The target is the putative N-acetyltransferase YafP from Pirellulaceae.

Target sequence: MRMDVRQAKPEEYPVLWQLFHDTVHHVNRKDYTSQQLAAWAPDEVDLSRWALRMEGVGPMVVVIGDEIVGFSDVQADGLVDMFYVHHRWQRKGVGSRLFAEIHRRTEQMKLHELHSHVSITACPFFESHGFKVVTPQQVTINGVTLKNFLMKKPLSV

Starting minibinder sequence: MVRAEEVRAELRRRFGPEQVDHQGWMEAHLQYYLERLVRSEDPRALAERIVRLRERQDPASPRRRRQVRRLRRNLLAAAEYIERQ

Folding the sequences together gives this model.
């Protein structure tokens, strides 16, 4: 199964919103309440605000057969800001493909550490890729509190 | 230069406000795409690329498929209108 990775195009940003929303409501419901999911990924979308976020994040996408199946990023300071794999494509190597590209970019960027704010649901997957929990966290979104983890991965010097 | 608001008004005229002014997902996506079409050097090619993109994403839900068909109609008509201005 061929997985291509490339930068997202601006006309694809609404698809990334849809993928983000579908993933949160299907995958993350294992560990979060309906109220928490609605706060995290609301049904009403502000695409102007989303597009500004996507421009700032600069996400890469995984494509299988012309379908976008996941997206992620890596920032100049080592932050992995977003990491989403569509719920229909779970456990098929999409997340590993995203991390492979992230790690390739860390060499070009000369990064010594990655960090991310990781959901309860994604924590085991990040651990399997060398991240360690540093601090449990609580974040408040639209008046609703959600637990996540600050996780870090040291890169070879 | 045609503005996205003018294109949207034309779509309302052709298809009725119910096909154009839905709240939530469809409204937000249509407006975003119209703003891109009016700035495009080739609106028809961009509209077709967007339509192919959306038709290939998770087409399983009948509701989602209806939304995509409506978007396709709106974007192709928008591109035609823009090209004639």
């Amino acid at each position: 199964m061929r997985m291509d990775v490339r930068q997202a195009k601006p006309e694809e940003y609404p698809v990334l919103w849809q993928l983000f929303h579908d993933t949160v409501h299907h995958v993350n419901r294992k560990d979060y309440t309906s109220q928490q999911l609605a706060a995290w990924a609301p049904d009403e979308v502000d695409l102007s605000r989303w597009a500004l976020r996507m421009e700032g994040v600069g996400p890469m996408v995984v494509v299988i057969g012309d379908e976008i199946v996941g997206f992620s990023d890596v920032q100049a300071d080592g932050l992995v800001d977003m990491f989403y794999v569509h719920h229909r494509w779970q456990r098929k190597g999409v997340g590993s493909r995203l991390f492979a590209e992230i790690h390739r970019r860390t060499e070009q960027m000369k990064l010594h550490e990655l960090h991310s704010h990781v959901s309860i649901t994604a924590c085991p997957f990040f651990e399997s890729h060398g991240f360690k929990v540093v601090t449990p966290q609580q974040v408040t979104i639209n008046g609703v509190t959600l637990k996540n983890f600050l996780m870090k991965k040291p890169l070879s010097v | 230069m045609v503005r996205a608001e003018e294109v949207r008004a034309e779509l309302r005229r052709r298809f009725g406000p119910e096909q154009v002014d839905h709240q939530g997902w469809m409204e937000a996506h249509l407006q975003y795409y119209l703003e891109r079409l009016v700035r495009s050097e080739d609106p028809r090619a961009l509209a077709e690329r967007i339509v192919r993109l959306r038709e290939r994403q998770d087409p399983a839900s009948p509701r989602r498929r209806r939304q995509v068909r409506r978007l396709r109609r709106n974007l192709l008509a928008a591109a035609e209108y823009i090209e004639r201005q």

Every structure and binding outcome here is computed, and none is measured in an experiment.

The first variant pairs R56A with D58R. In the starting design, our initial template, binder R56 on helix 3 forms a salt bridge with target D66, and binder D58 in the next loop forms one with target R88. Does this variant retain less predicted affinity than the template?

Result: Yes, it retains less. No reliable binding pose emerges. Losing two charge pairs may be the cause, but the mutations' separate effects are unknown.

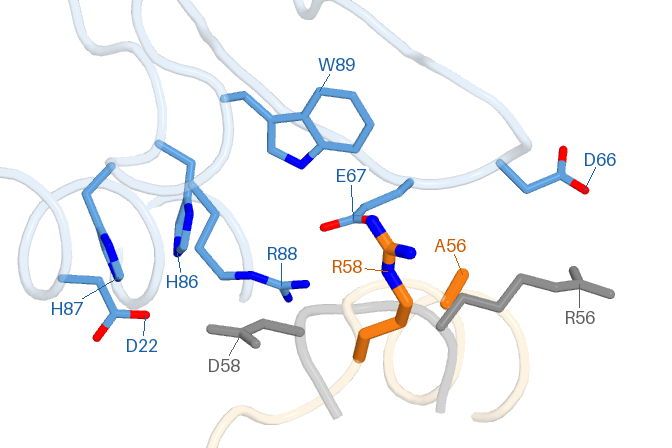
R56A and D58R overlaid on the template's pose, with old side chains in gray, new ones in orange and target residues, including D66, E67 and R88, in blue. Here and below, any dashes link polar atoms that lie close in one sampled model; only those that persist from model to model count as bonds in the text.

Binder R54, on helix 3, rests against target V15 and hydrogen bonds to target Q18. True or false: would R54E boost predicted affinity?

Result: False; predicted affinity falls sharply, and the pose is uncertain. Glutamate is shorter than arginine and probably brings an unwelcome negative charge to an already acidic surface.

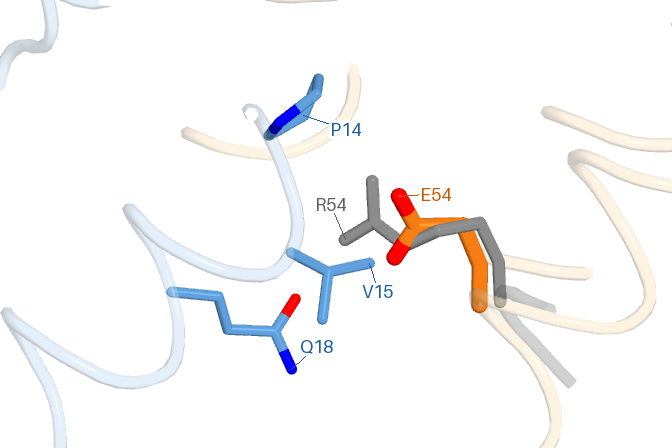
R54E overlaid on the template's pose, beside target P14, V15 and Q18.

Next come Y33V and R56Y. Binder Y33, on helix 2, lies against target E11 and P14 and hydrogen bonds to the E11 backbone, while binder R56 pairs with target D66. Where does this variant land relative to the template?

Result: Far below it in predicted binding, with no dependable pose. Valine lacks tyrosine's reach and hydroxyl, which could explain the drop, though R56Y may contribute.

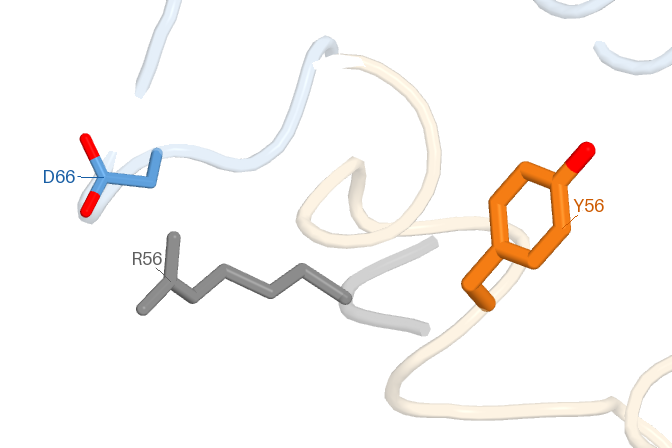
R56Y overlaid on the template's pose, next to target D66.

On helix 4, binder R64 touches target Q18 and makes a salt bridge with target D22. Does R64F make the binder stick better?

Result: No, predicted binding gets worse, and the binder's placement is doubtful. A phenyl ring cannot pair with aspartate and likely suits this polar patch poorly.

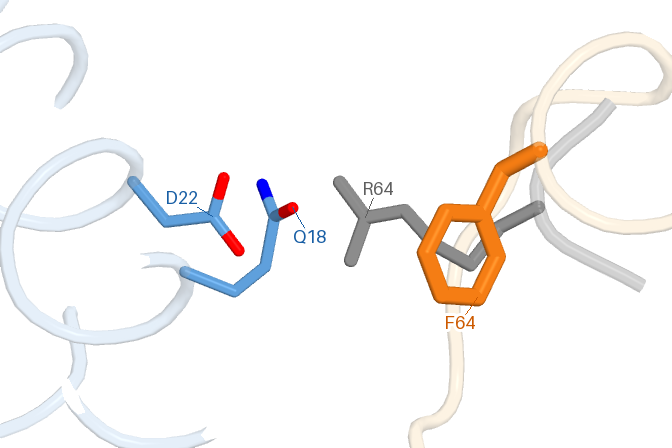
R64F with target Q18 and D22.

Binder Y32, on helix 2, nestles against target P10, P14 and A51 and hydrogen bonds to the P10 backbone. Does Y32A favor or disfavor binding?

Result: It strongly disfavors predicted binding. No convincing complex forms, presumably because alanine gives up both the hydrogen bond and the broad ring that covers the target's prolines.

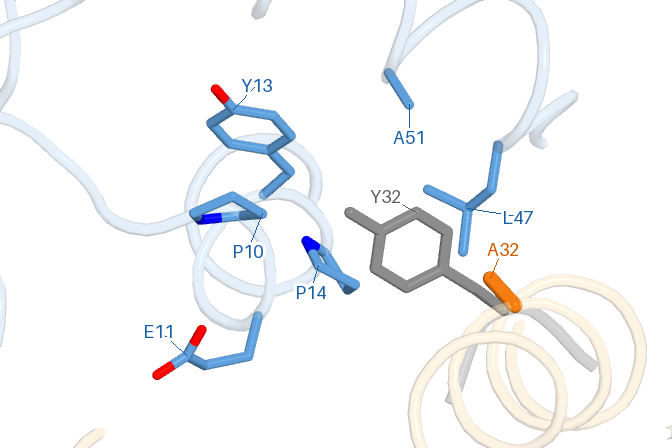
Y32A overlaid on the template's pose, near target P10, P14, L47 and A51.

Another variant combines Y32V with R56G, replacing the binder's ring against target P10 and P14 and its salt bridge to target D66. Does it retain less affinity than the template?

Result: Yes, it is predicted to retain far less, and its pose is unresolved. Valine is probably too small to stand in for tyrosine, and glycine may also loosen helix 3.

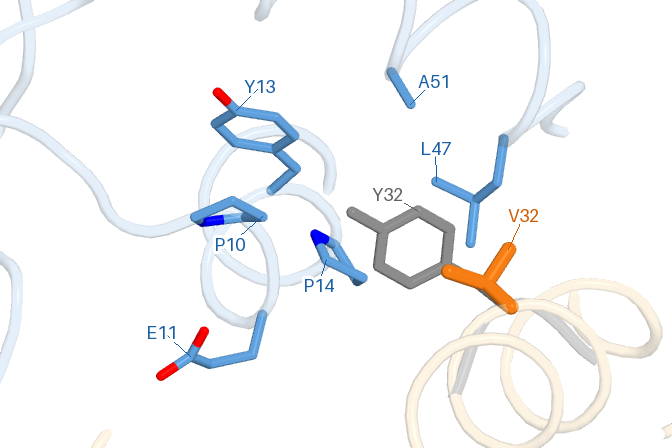
Y32V overlaid on the template's pose, facing target P10, Y13, P14 and A51.

Binder A28 on helix 2 touches target L47, and binder L53 on helix 3 sits against target E12 and V15. True or false: would A28F with L53N raise affinity?

Result: False; computed affinity drops steeply, with no trustworthy pose. Phenylalanine might crowd target L47, or polar asparagine might be a poor partner for target V15. Either or both could be responsible.

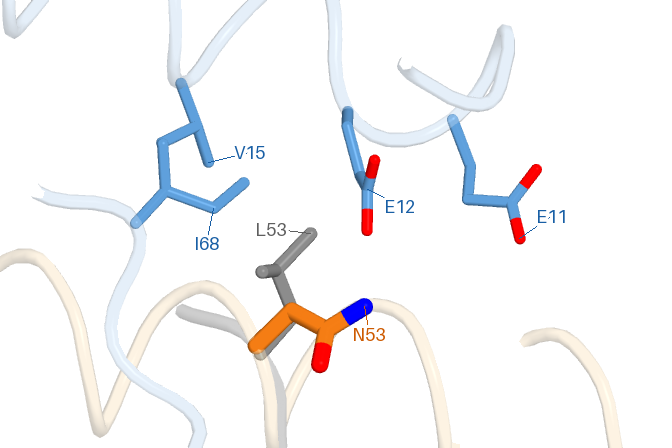
L53N overlaid on the template's pose, among target E11, E12, V15 and I68.

A28V and Y32W enlarge two binder side chains a helical turn apart, one touching target L47 and the other target P10, P14 and A51. Where does this pair land against the template?

Result: Well below it, with a large predicted loss and no clear pose. The added bulk may not fit, and tryptophan cannot reproduce tyrosine's hydrogen-bonding geometry, but neither mutation is tested alone.

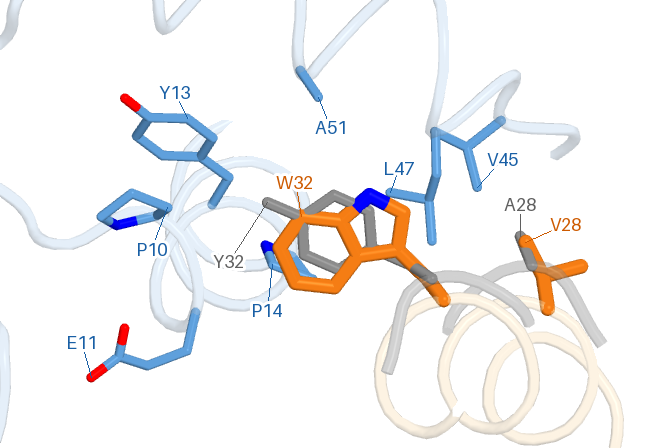
Y32W and A28V near target P10, P14, V45, L47 and A51.

Now take Y33I with Q57R. Binder Y33 covers target E11 and P14. Binder Q57, on helix 3, contacts target V15, E67 and I68 and hydrogen bonds to the I68 backbone. Does the pair help the binder stick?

Result: No, modelled binding is much worse, and the pose is unreliable. Each mutation removes a side chain that bonds to the target's backbone, so either could plausibly do the damage.

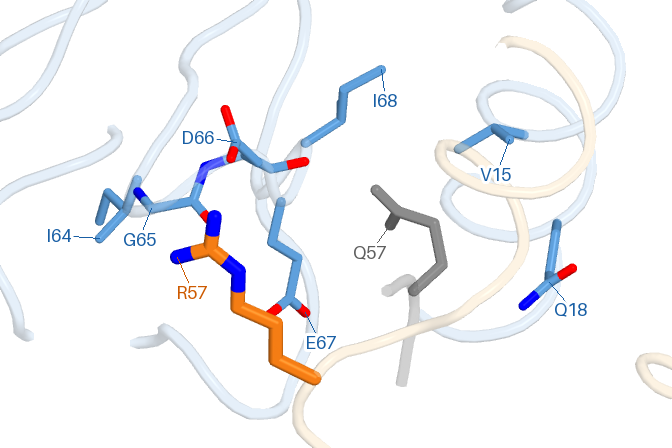
Q57R overlaid on the template's pose, near target V15, E67 and I68.

Binder R36, on helix 2, leans on target P10. Does R36D favor or disfavor binding?

Result: It heavily disfavors predicted binding, leaving no settled pose. Aspartate offers little nonpolar surface to the proline and may repel nearby target E11.

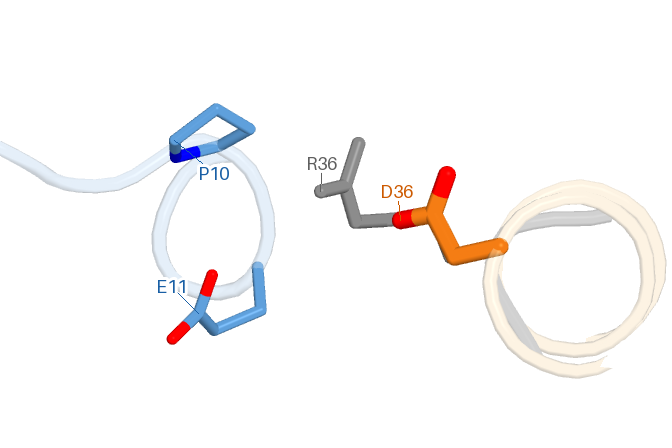
R36D overlaid on the template's pose, beside target P10 and E11.

R36L replaces the same binder arginine, which lies against target P10, with leucine. True or false: would this boost affinity?

Result: True, predicted affinity rises greatly, and this variant becomes the template. Binder L36 contacts both P10 and E11 of the target. Since leucine outdoes both arginine and aspartate, the site seems to reward compact nonpolar packing over either charge, even next to a glutamate.

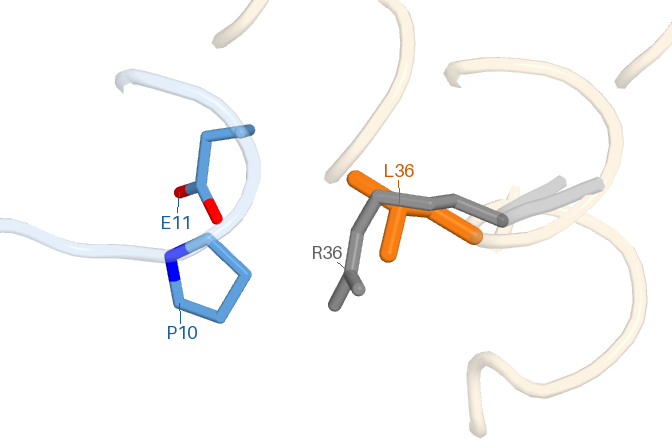
R36L with target P10 and E11.

R52A and R56A trim two arginines from the binder's helix 3. R52 only grazes target D66, whereas R56 forms a salt bridge with it. Where does this variant land relative to the new template?

Result: Above it in predicted binding, so both mutations carry forward. Binder A52 makes no consistent contact, while A56 still touches target D66. Elsewhere, binder W25 picks up a contact with target W17, and binder R64 one with target Q18. The D66 bridge appears dispensable here, perhaps because fixing a flexible arginine in place costs about as much as the bridge returns. Neither mutation can be credited alone.

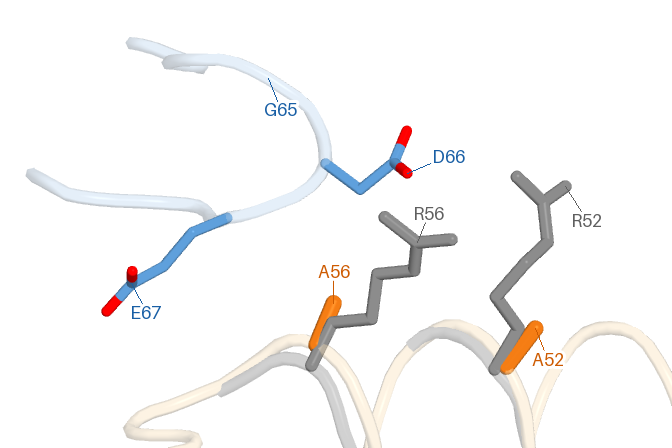
R56A and R52A with target G65, D66 and E67.

Y32F and Y33W exchange both binder tyrosines for other aromatics. In the template, binder Y32 hydrogen bonds to the target's P10 backbone and touches P10, P14, L47 and A51, while binder Y33 rests on target E11 and P14. Do these mutations make the binder stick better?

Result: No, predicted binding worsens. Binder F32 gains target Y13 but loses P10, hydrogen bond included. Binder W33 touches target P14 and bonds to the E11 backbone. Binder W25 shifts from target W17 to Q18, and binder A28 and R54 lose their contacts with target L47 and V15, respectively. The missing hydroxyl at 32 or the larger ring at 33 may unsettle the fit.

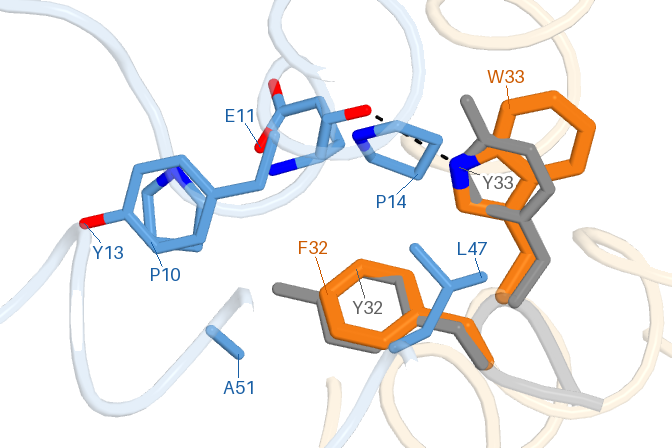
Y32F and Y33W around target P10, E11, Y13 and P14.

The next variant carries Y33N and A56K. Binder Y33 lies over target E11 and P14, and binder A56 touches target D66. Does this combination favor or disfavor binding?

Result: It disfavors predicted binding by a wide margin. Binder N33 only brushes target P14, and binder K56 meets target D66 without a salt bridge. Binder L36 and L53 gain contacts with target P10 and I68, respectively, while binder A28 loses target L47. Lost aromatic packing is a likely cause, though the lysine may share the blame.

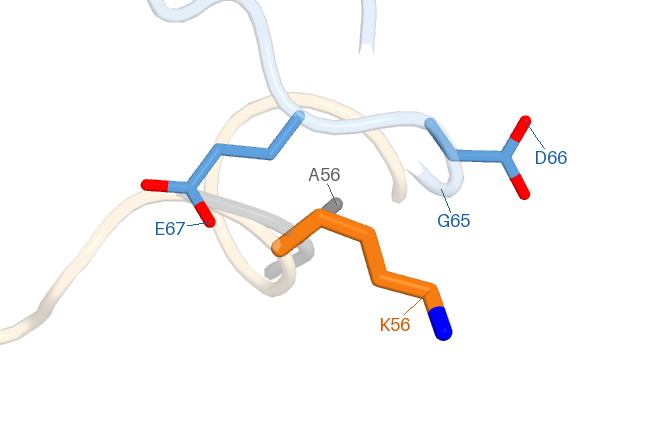
A56K with target G65, D66 and E67.

Consider W25N with D58R. Binder W25, on helix 2, sits against target W17. Binder D58 forms a salt bridge with target R88 and a backbone hydrogen bond with target E67. Does this variant retain less affinity than the template?

Result: No, it is predicted to hold more, and it becomes the template. Binder N25 hydrogen bonds to the backbone of target D43 and V45 and rests against V45, while binder R58 forms a salt bridge with target E67. Binder L53 adds a contact with target E11, and binder Q57 a backbone hydrogen bond with target R88, though binder R54 loses target V15.

Asparagine's small amide seems well suited to the target's loop backbone. D58R also appears in the first variant, which fares worse on a different template, so its own contribution remains unclear.

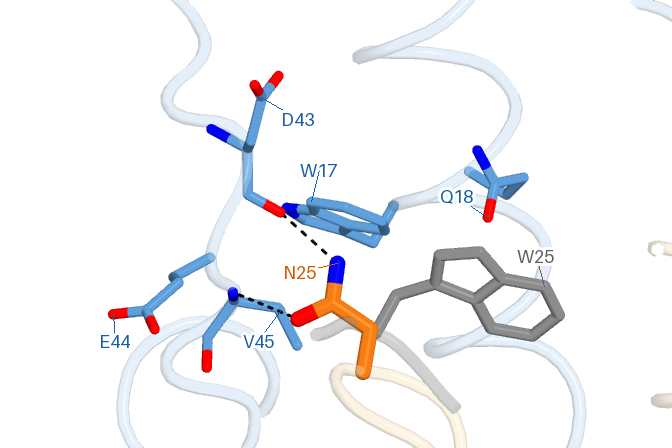
W25N near target W17, D43, E44 and V45.

N25H changes the binder residue that bonds to target D43 and V45, and L36R restores arginine where the binder's leucine touches target E11. True or false: would the pair boost affinity?

Result: False; predicted affinity plunges, and no reliable pose remains. Undoing the favorable leucine probably hurts, and histidine may also fail to match asparagine's backbone bonds.

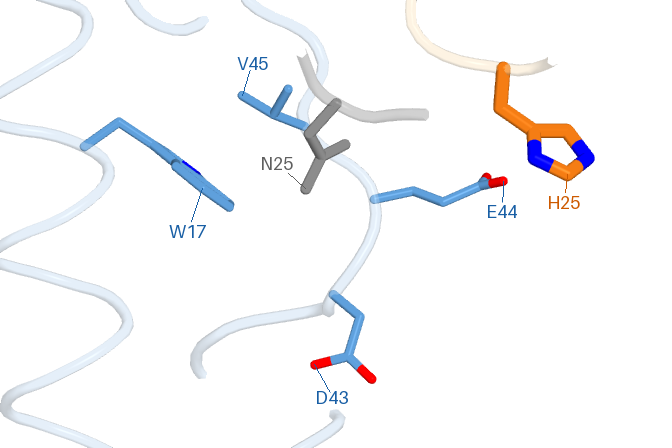
N25H overlaid on the template's pose, near target W17, D43, E44 and V45.

The best design overall carries W25N, R36L, R52A, R56A and D58R, and is predicted to bind far better than the start.

Final sequence: MVRAEEVRAELRRRFGPEQVDHQGNMEAHLQYYLELLVRSEDPRALAERIVALREAQRPASPRRRRQVRRLRRNLLAAAEYIERQ

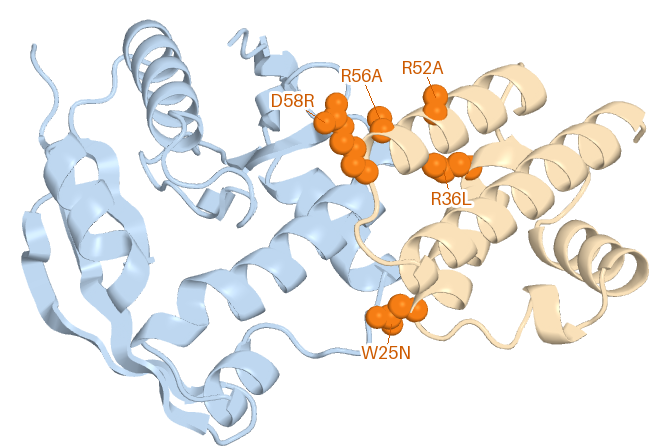
The final complex, with the target in pale blue, the binder in pale orange and side chains that differ from the start as orange spheres.

The predictions favor a binder that covers the target's helix around P10, E11, P14 and V15. That means tyrosines at binder positions 32 and 33, combining ring packing with backbone hydrogen bonds, and leucine at 36, the only gain traced to a single mutation. A small A28, a nonpolar L53 and a hydrogen-bonding Q57 support them, though the evidence for these and for Y33 comes from paired mutations.

Around that core, the favored binder offers N25 to the target's D43–V45 loop, and R49, R58 and R64 to target E11, E67 and D22, respectively. Alanine suffices at binder positions 52 and 56. The predictions argue against acidic residues at binder positions 36 and 54, phenylalanine at 64, and replacing the two tyrosines, especially with small side chains.